# Antibody replacements against a Nisaea DUF1508 protein

The target was a DUF1508 domain-containing protein from Nisaea.

Target sequence: MIEIYIECWASPDGIRYPWSIWQDGRQVDSSHATSLYENPDEAEEAARKYCNDVLKTSPSNVVRL

Starting antibody Fv, numbered sequentially along each chain: VH: QVQLQQSGAELVKPGASVKISCKASGYTFTSSISNWVKQRPGKGLEWIGQINHYNGDTNYNGKFKGKATLTADKSSSTAYMQFSSLTSEDSAVYFCARGHIVSPSAMDYWGQGTTLTVSS VL: DIQMTQTTSSLSASLGDRVSISCRASQDIDYYLNWYQQKPDGTVKLLIHYTAFWGSGVPSRFSGSGFGTDYSLTITNLEQEDIATYFCQQSNELPLTFGAGTKLEIK

All structures and binding changes described here were predicted by computation, not measured.

## Trial 1: Heavy-chain H100R

The starting design was the first reference. Its heavy-chain H100, in CDR-H3, rested against target L65. With H100R, predicted binding was far stronger than that of the reference.

The arginine formed a salt bridge with target E7, and pairing a long, positive side chain with that carboxylate probably explains the gain. Nearby, heavy-chain I101 shifted from target G25 to Y5 and L65, while light-chain Y32 gained a hydrogen bond to target H32. This variant became the reference.

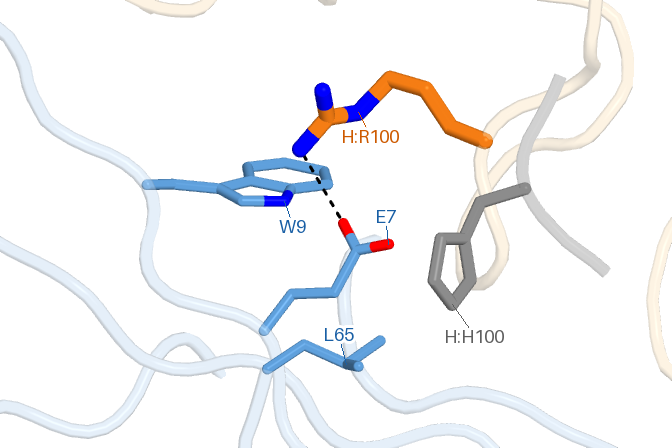
Heavy-chain H100R, with the old side chain in gray, the new one in orange, and target E7, W9 and L65 in blue. Here and below, any dashes link polar atoms that lie close in one sampled model; the text goes by what most predictions agree on, which may be fewer bonds.

## Trial 2: Light-chain F53G

Light-chain F53, in CDR-L2, lay across target W9, A10, S11, R16 and L36. Following F53G, predicted binding was greatly reduced.

The variant could not be placed reliably on the target, so its contacts are unknown. Glycine presumably gave up the ring's broad contact surface and may also have loosened the loop. F53 stayed.

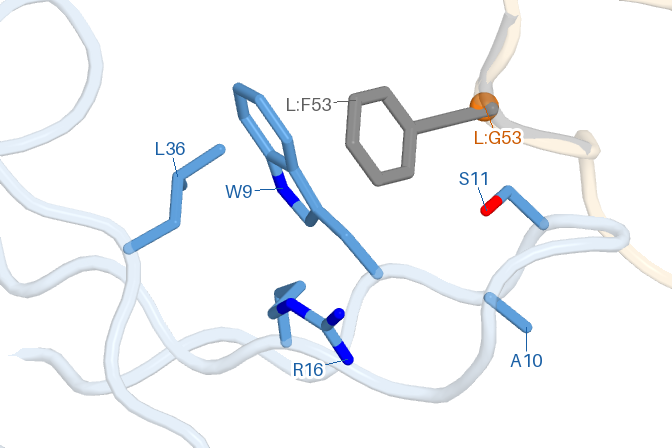
Light-chain F53G, laid onto the earlier design's pose, with target W9, A10, S11, R16 and L36.

## Trial 3: Heavy-chain V102R

Heavy-chain V102, in CDR-H3, touched target E7 and W9. In the prediction, V102R seemed to hurt binding.

The arginine lay against target Y5 and W22 and hydrogen-bonded to Y5, but heavy-chain R100 lost its salt bridge, and I101 left target Y5 and L65. A second long, charged residue apparently rearranged the loop at a net cost. The reference stood.

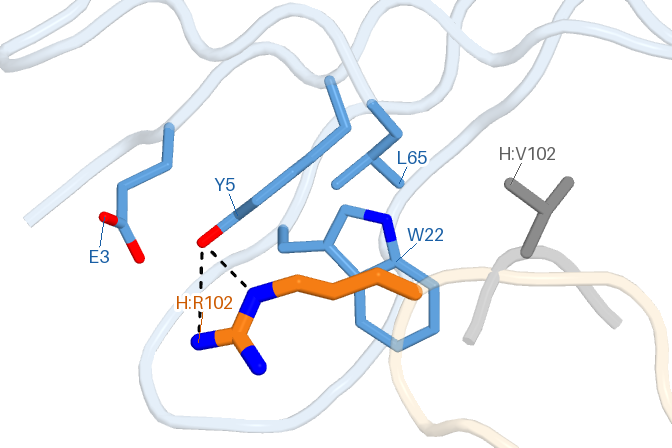
Heavy-chain V102R, with the old binder laid onto the new pose, beside target E3, Y5, W22 and L65.

## Trial 4: Heavy-chain I101V and D108A

In CDR-H3, heavy-chain I101 touched target Y5, W22 and L65, whereas D108 had no consistent partner on the target. The variant with I101V and D108A showed better predicted binding.

Heavy-chain V101 met target Y5 and E7, and its backbone hydrogen-bonded to target E7, S20, W22 and Q27. Heavy-chain F29 gained contact with target Y5, V63 and L65, while A108 remained unengaged. The shorter valine may have let the loop settle against the target's strands, though neither replacement was tested alone. Both were carried forward.

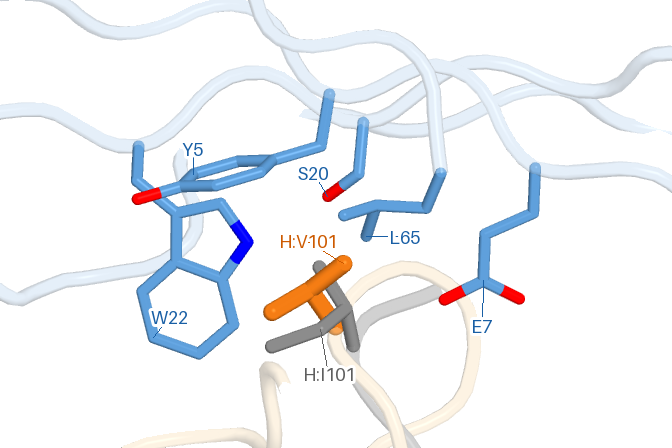
Heavy-chain I101V with target Y5, E7, S20, W22 and L65.

## Trial 5: Heavy-chain V102I and light-chain W54Y

Heavy-chain V102 now sat among target E7, W9, P18, W19 and S20, its backbone hydrogen-bonded to E7 and Q27. Light-chain W54, in CDR-L2, covered target A10, S11 and P12 and shared a backbone hydrogen bond with A10. Together, V102I and W54Y were predicted to reduce affinity sharply.

The tyrosine preserved the tryptophan's contacts. The isoleucine kept its neighbors but lost the backbone bonds, suggesting that its extra bulk displaced the loop, although the paired change left this uncertain. Neither was kept.

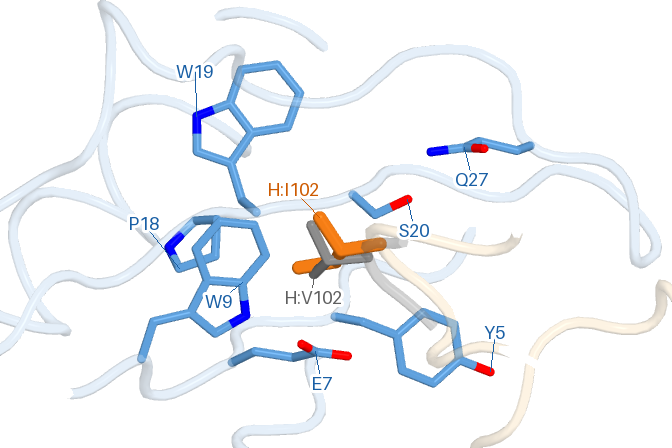
Heavy-chain V102I with target Y5, E7, W9, P18, W19, S20 and Q27.

## Trial 6: Heavy-chain S32I and light-chain W54L

Heavy-chain S32, in CDR-H1, only grazed target W22 and G25, while light-chain W54 lay along target A10, S11 and P12. With S32I and W54L, computed binding was far weaker than that of the reference.

No dependable arrangement of the complex emerged. Crowding by isoleucine or loss of the flat aromatic ring could each have contributed. Both replacements were dropped.

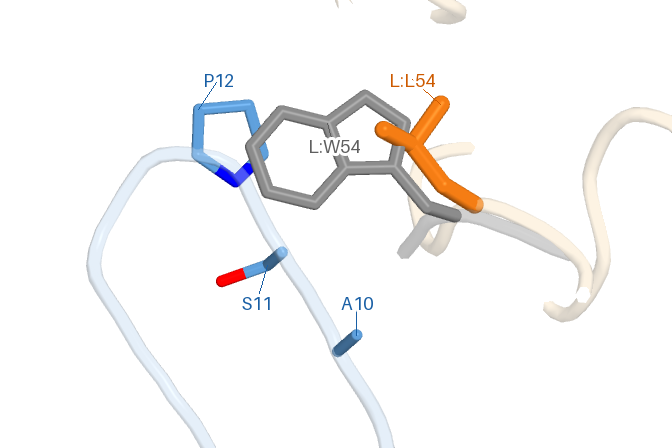
Light-chain W54L with target A10, S11 and P12.

## Trial 7: Light-chain F53Y

Light-chain F53 still spanned target W9, A10, S11, R16 and L36. Following F53Y, predicted binding was essentially unaltered.

Tyrosine touched the same residues. Read alongside the glycine trial, this suggests that the ring mattered and the hydroxyl added little. The reference kept phenylalanine.

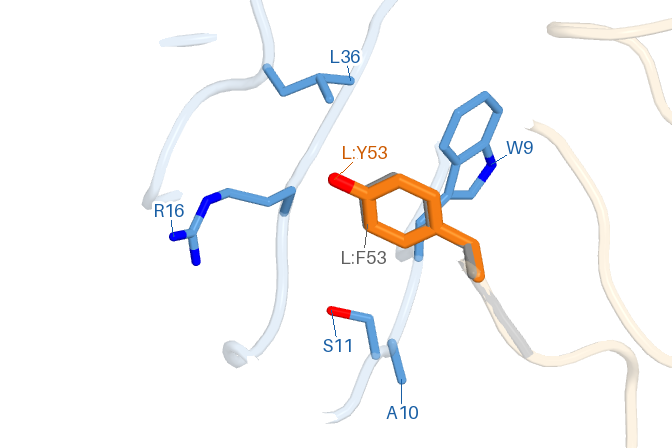
Light-chain F53Y with target W9, A10, S11, R16 and L36.

## Trial 8: Heavy-chain N52I

Heavy-chain N52, in CDR-H2, hydrogen-bonded to the backbone of target G25. As modelled, N52I seemed to hurt binding badly.

Isoleucine touched target G25 and R26, but its side chain cannot make that bond. Heavy-chain T30 and S31 gained hydrogen bonds to target E3, while other contacts with target Y5, W22 and G25 disappeared. The asparagine probably helped position the antibody on this target loop, and it was retained.

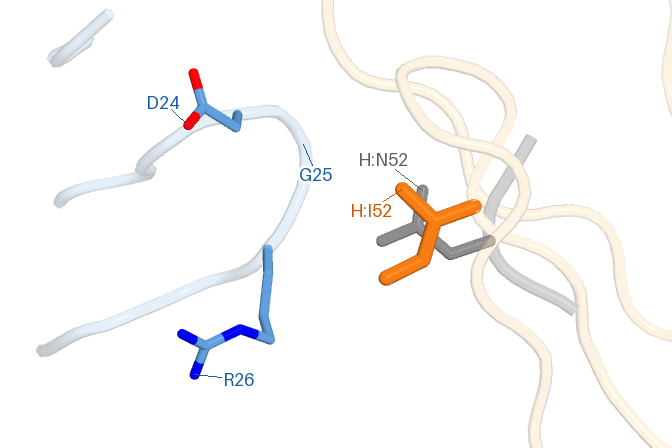
Heavy-chain N52I with target D24, G25 and R26.

## Trial 9: Heavy-chain I33M and V102G

Heavy-chain I33, in CDR-H1, brushed target W22, and heavy-chain V102 filled the space among target E7, W9, P18, W19 and S20. The variant with I33M and V102G showed much poorer predicted binding.

Methionine made no lasting contact. Glycine was left with only a backbone hydrogen bond to target H32, and heavy-chain R100 and V101 lost contacts with target E7. Emptying the valine's site is a plausible cause, though it was not isolated. The reference stood.

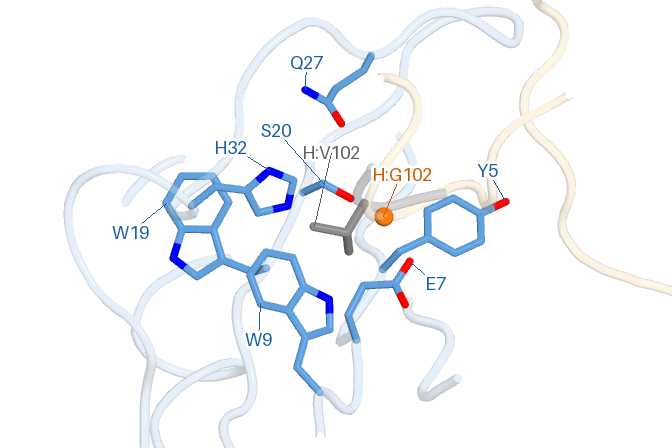
Heavy-chain V102G with target Y5, E7, W9, W19, S20, Q27 and H32.

## Trial 10: Heavy-chain F29T

Heavy-chain F29, in CDR-H1, leaned on target Y5, V63 and L65. F29T was predicted to be roughly affinity-neutral.

Threonine reached only target L65, and light-chain Y50 lost touch with target L36. The missing contacts apparently contributed little. The replacement was not adopted.

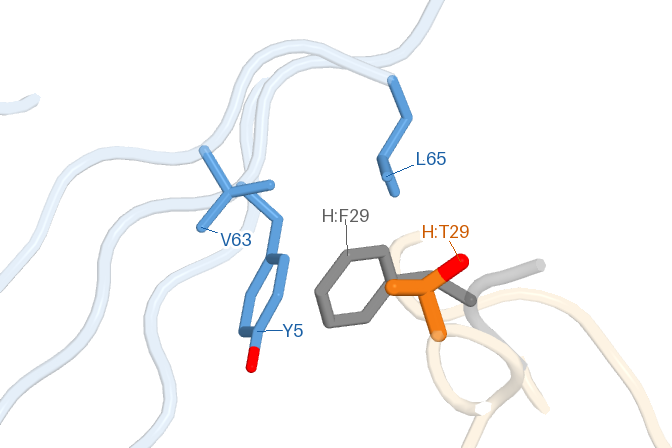
Heavy-chain F29T with target Y5, V63 and L65.

## Trial 11: Heavy-chain S103I

Heavy-chain S103, in CDR-H3, made only glancing contact with target W9. With S103I, predicted binding was stronger than that of the reference.

Isoleucine nestled against target W9 and H32, although light-chain Y50 lost contact with target L36. A larger, nonpolar side chain probably covered the rings better than serine could. This variant became the reference.

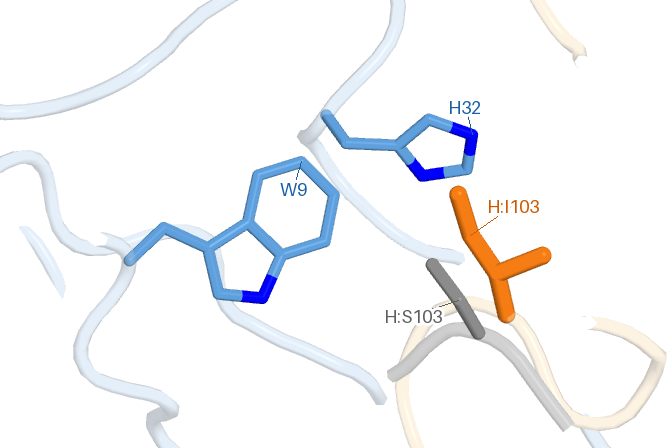
Heavy-chain S103I with target W9 and H32.

## Trial 12: Heavy-chain V101L and I103N

Heavy-chain V101 touched target Y5, E7 and W22, and heavy-chain I103 touched target W9 and H32. Following V101L and I103N, predicted binding was reduced.

Leucine kept the backbone hydrogen bonds but no longer pressed against target E7, and asparagine reached only target W9. Either leucine's shape or a polar amide beside the rings might explain the decline. Neither was kept.

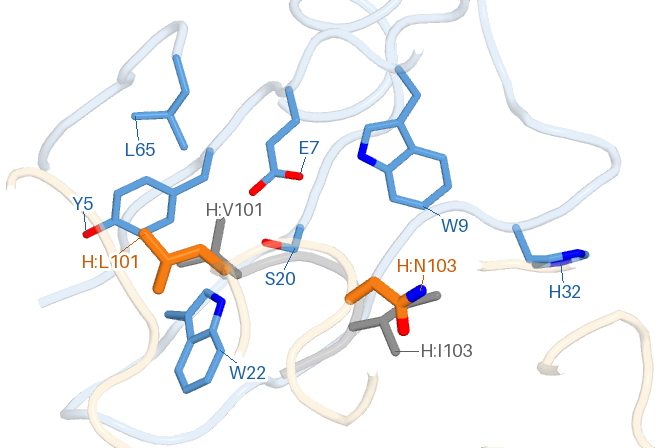
Heavy-chain V101L and I103N with target Y5, E7, W9, S20, W22, H32 and L65.

## Trial 13: Heavy-chain V101P, light-chain D30E and W54Y

Heavy-chain V101 lay against target Y5, E7 and W22. Light-chain D30, in CDR-L1, had no persistent target contact, and light-chain W54 covered target A10, S11 and P12. In the prediction, V101P, D30E and W54Y together seemed to help binding.

Proline touched target Y5, W22 and L65 and kept the backbone bonds to S20, W22 and Q27, though not to E7. Glutamate stayed unengaged, tyrosine reproduced the tryptophan's contacts, and light-chain F53 lost target A10. Proline may have stiffened the loop in a suitable shape, but its contribution was not isolated. The presence of W54Y here also made V102I the likelier cause of the loss in trial 5. All three replacements entered the reference.

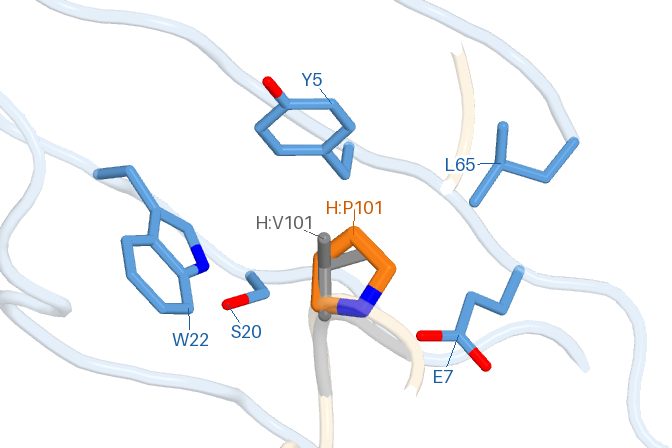
Heavy-chain V101P with target Y5, E7, S20, W22 and L65.

## Trial 14: Heavy-chain V102Y

Heavy-chain V102 was now surrounded by target E7, W9, P18, S20 and H32, with backbone bonds to E7 and Q27. V102Y was predicted to be a strongly affinity-reducing change.

Tyrosine touched only target W9 and made neither bond, probably because its ring was too large for the site. Valine stayed.

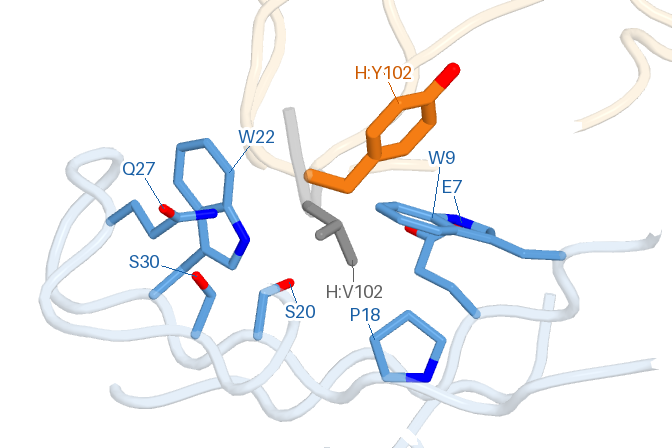
Heavy-chain V102Y with target E7, W9, P18, S20, W22, Q27 and S30.

## Trial 15: Heavy-chain V102F

Heavy-chain V102 began with the same contacts around target E7, W9 and P18. The V102F variant showed far poorer predicted binding.

Phenylalanine kept the backbone bonds and touched target W9, P18, W19, S30, S31 and A33. However, heavy-chain P101 lost its bond to target S20, and heavy-chain I103 left target H32. The ring seemingly found room at its neighbors' expense. The reference stood.

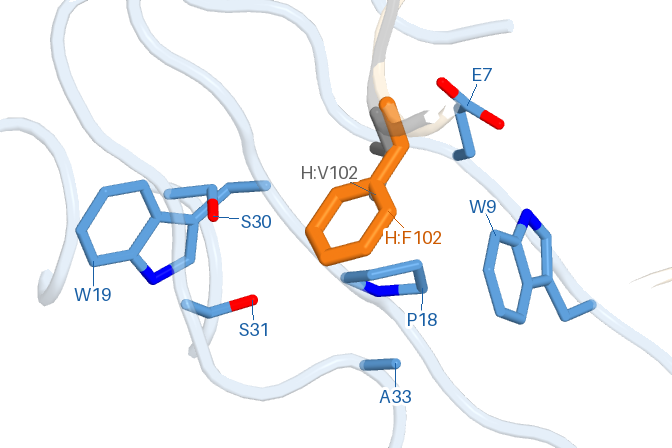
Heavy-chain V102F with target E7, W9, P18, W19, S30, S31 and A33.

## Trial 16: Heavy-chain F29V, P101L and V102L

In the heavy chain, F29 touched target V63 and L65, P101 touched target Y5, W22 and L65, and V102 occupied its site beside target W9. With F29V, P101L and V102L, predicted binding was far weaker than that of the reference.

Heavy-chain V29 met target Y5 and L65. Both leucines kept the earlier side-chain contacts, but L101 lost its backbone bonds and L102 lost the one to target Q27. Heavy-chain S31 and P104 also left target W22. The larger residues probably unseated the loop, though individual effects could not be separated. None was kept.

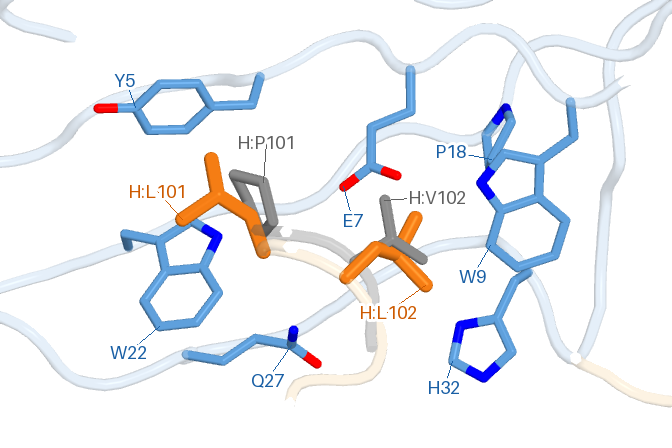
Heavy-chain V102L and P101L with target Y5, E7, W9, P18, W22, Q27 and H32.

## The final design and what the target favors

The best design came from trial 13 and was predicted to bind far better than the start. It carried heavy-chain H100R, I101P, S103I and D108A, plus light-chain D30E and W54Y.

Final sequence: VH: QVQLQQSGAELVKPGASVKISCKASGYTFTSSISNWVKQRPGKGLEWIGQINHYNGDTNYNGKFKGKATLTADKSSSTAYMQFSSLTSEDSAVYFCARGRPVIPSAMAYWGQGTTLTVSS VL: DIQMTQTTSSLSASLGDRVSISCRASQDIEYYLNWYQQKPDGTVKLLIHYTAFYGSGVPSRFSGSGFGTDYSLTITNLEQEDIATYFCQQSNELPLTFGAGTKLEIK

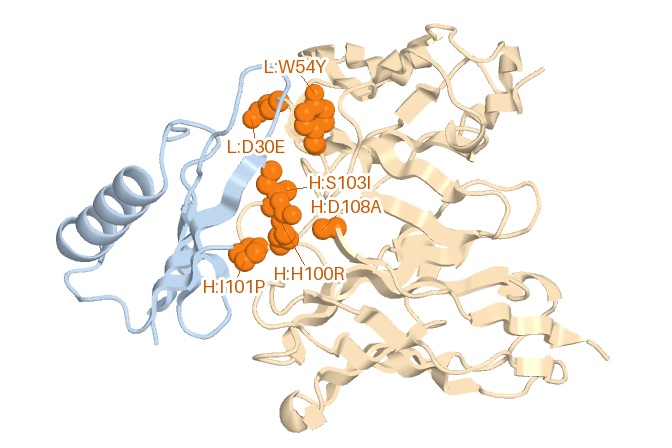
The whole final complex, with the target in pale blue, the binder in pale orange, and side chains that differ from the start as orange spheres.

The predictions favor a CDR-H3 loop hydrogen-bonded through its backbone to the target's strands. In the heavy chain, that means arginine at 100 to pair with target E7, a compact proline or valine at 101 beside target Y5 and W22, and a nonpolar isoleucine at 103 against target W9 and H32. Heavy-chain 102 appears especially restrictive: every variant without valine there fared worse, although only arginine, tyrosine and phenylalanine were tested alone.

Around this core, the predictions favor heavy-chain N52 for its hydrogen bond to target G25, an aromatic ring at light-chain 53 beside target W9, and probably another at light-chain 54 along target A10 to P12. Heavy-chain 29 appears tolerant, and any separate value of heavy-chain A108 or light-chain E30 is unknown. The predictions argue against removing those rings, adding bulk at heavy-chain 101 or 102, and gaining side-chain contact at the cost of the loop's close fit.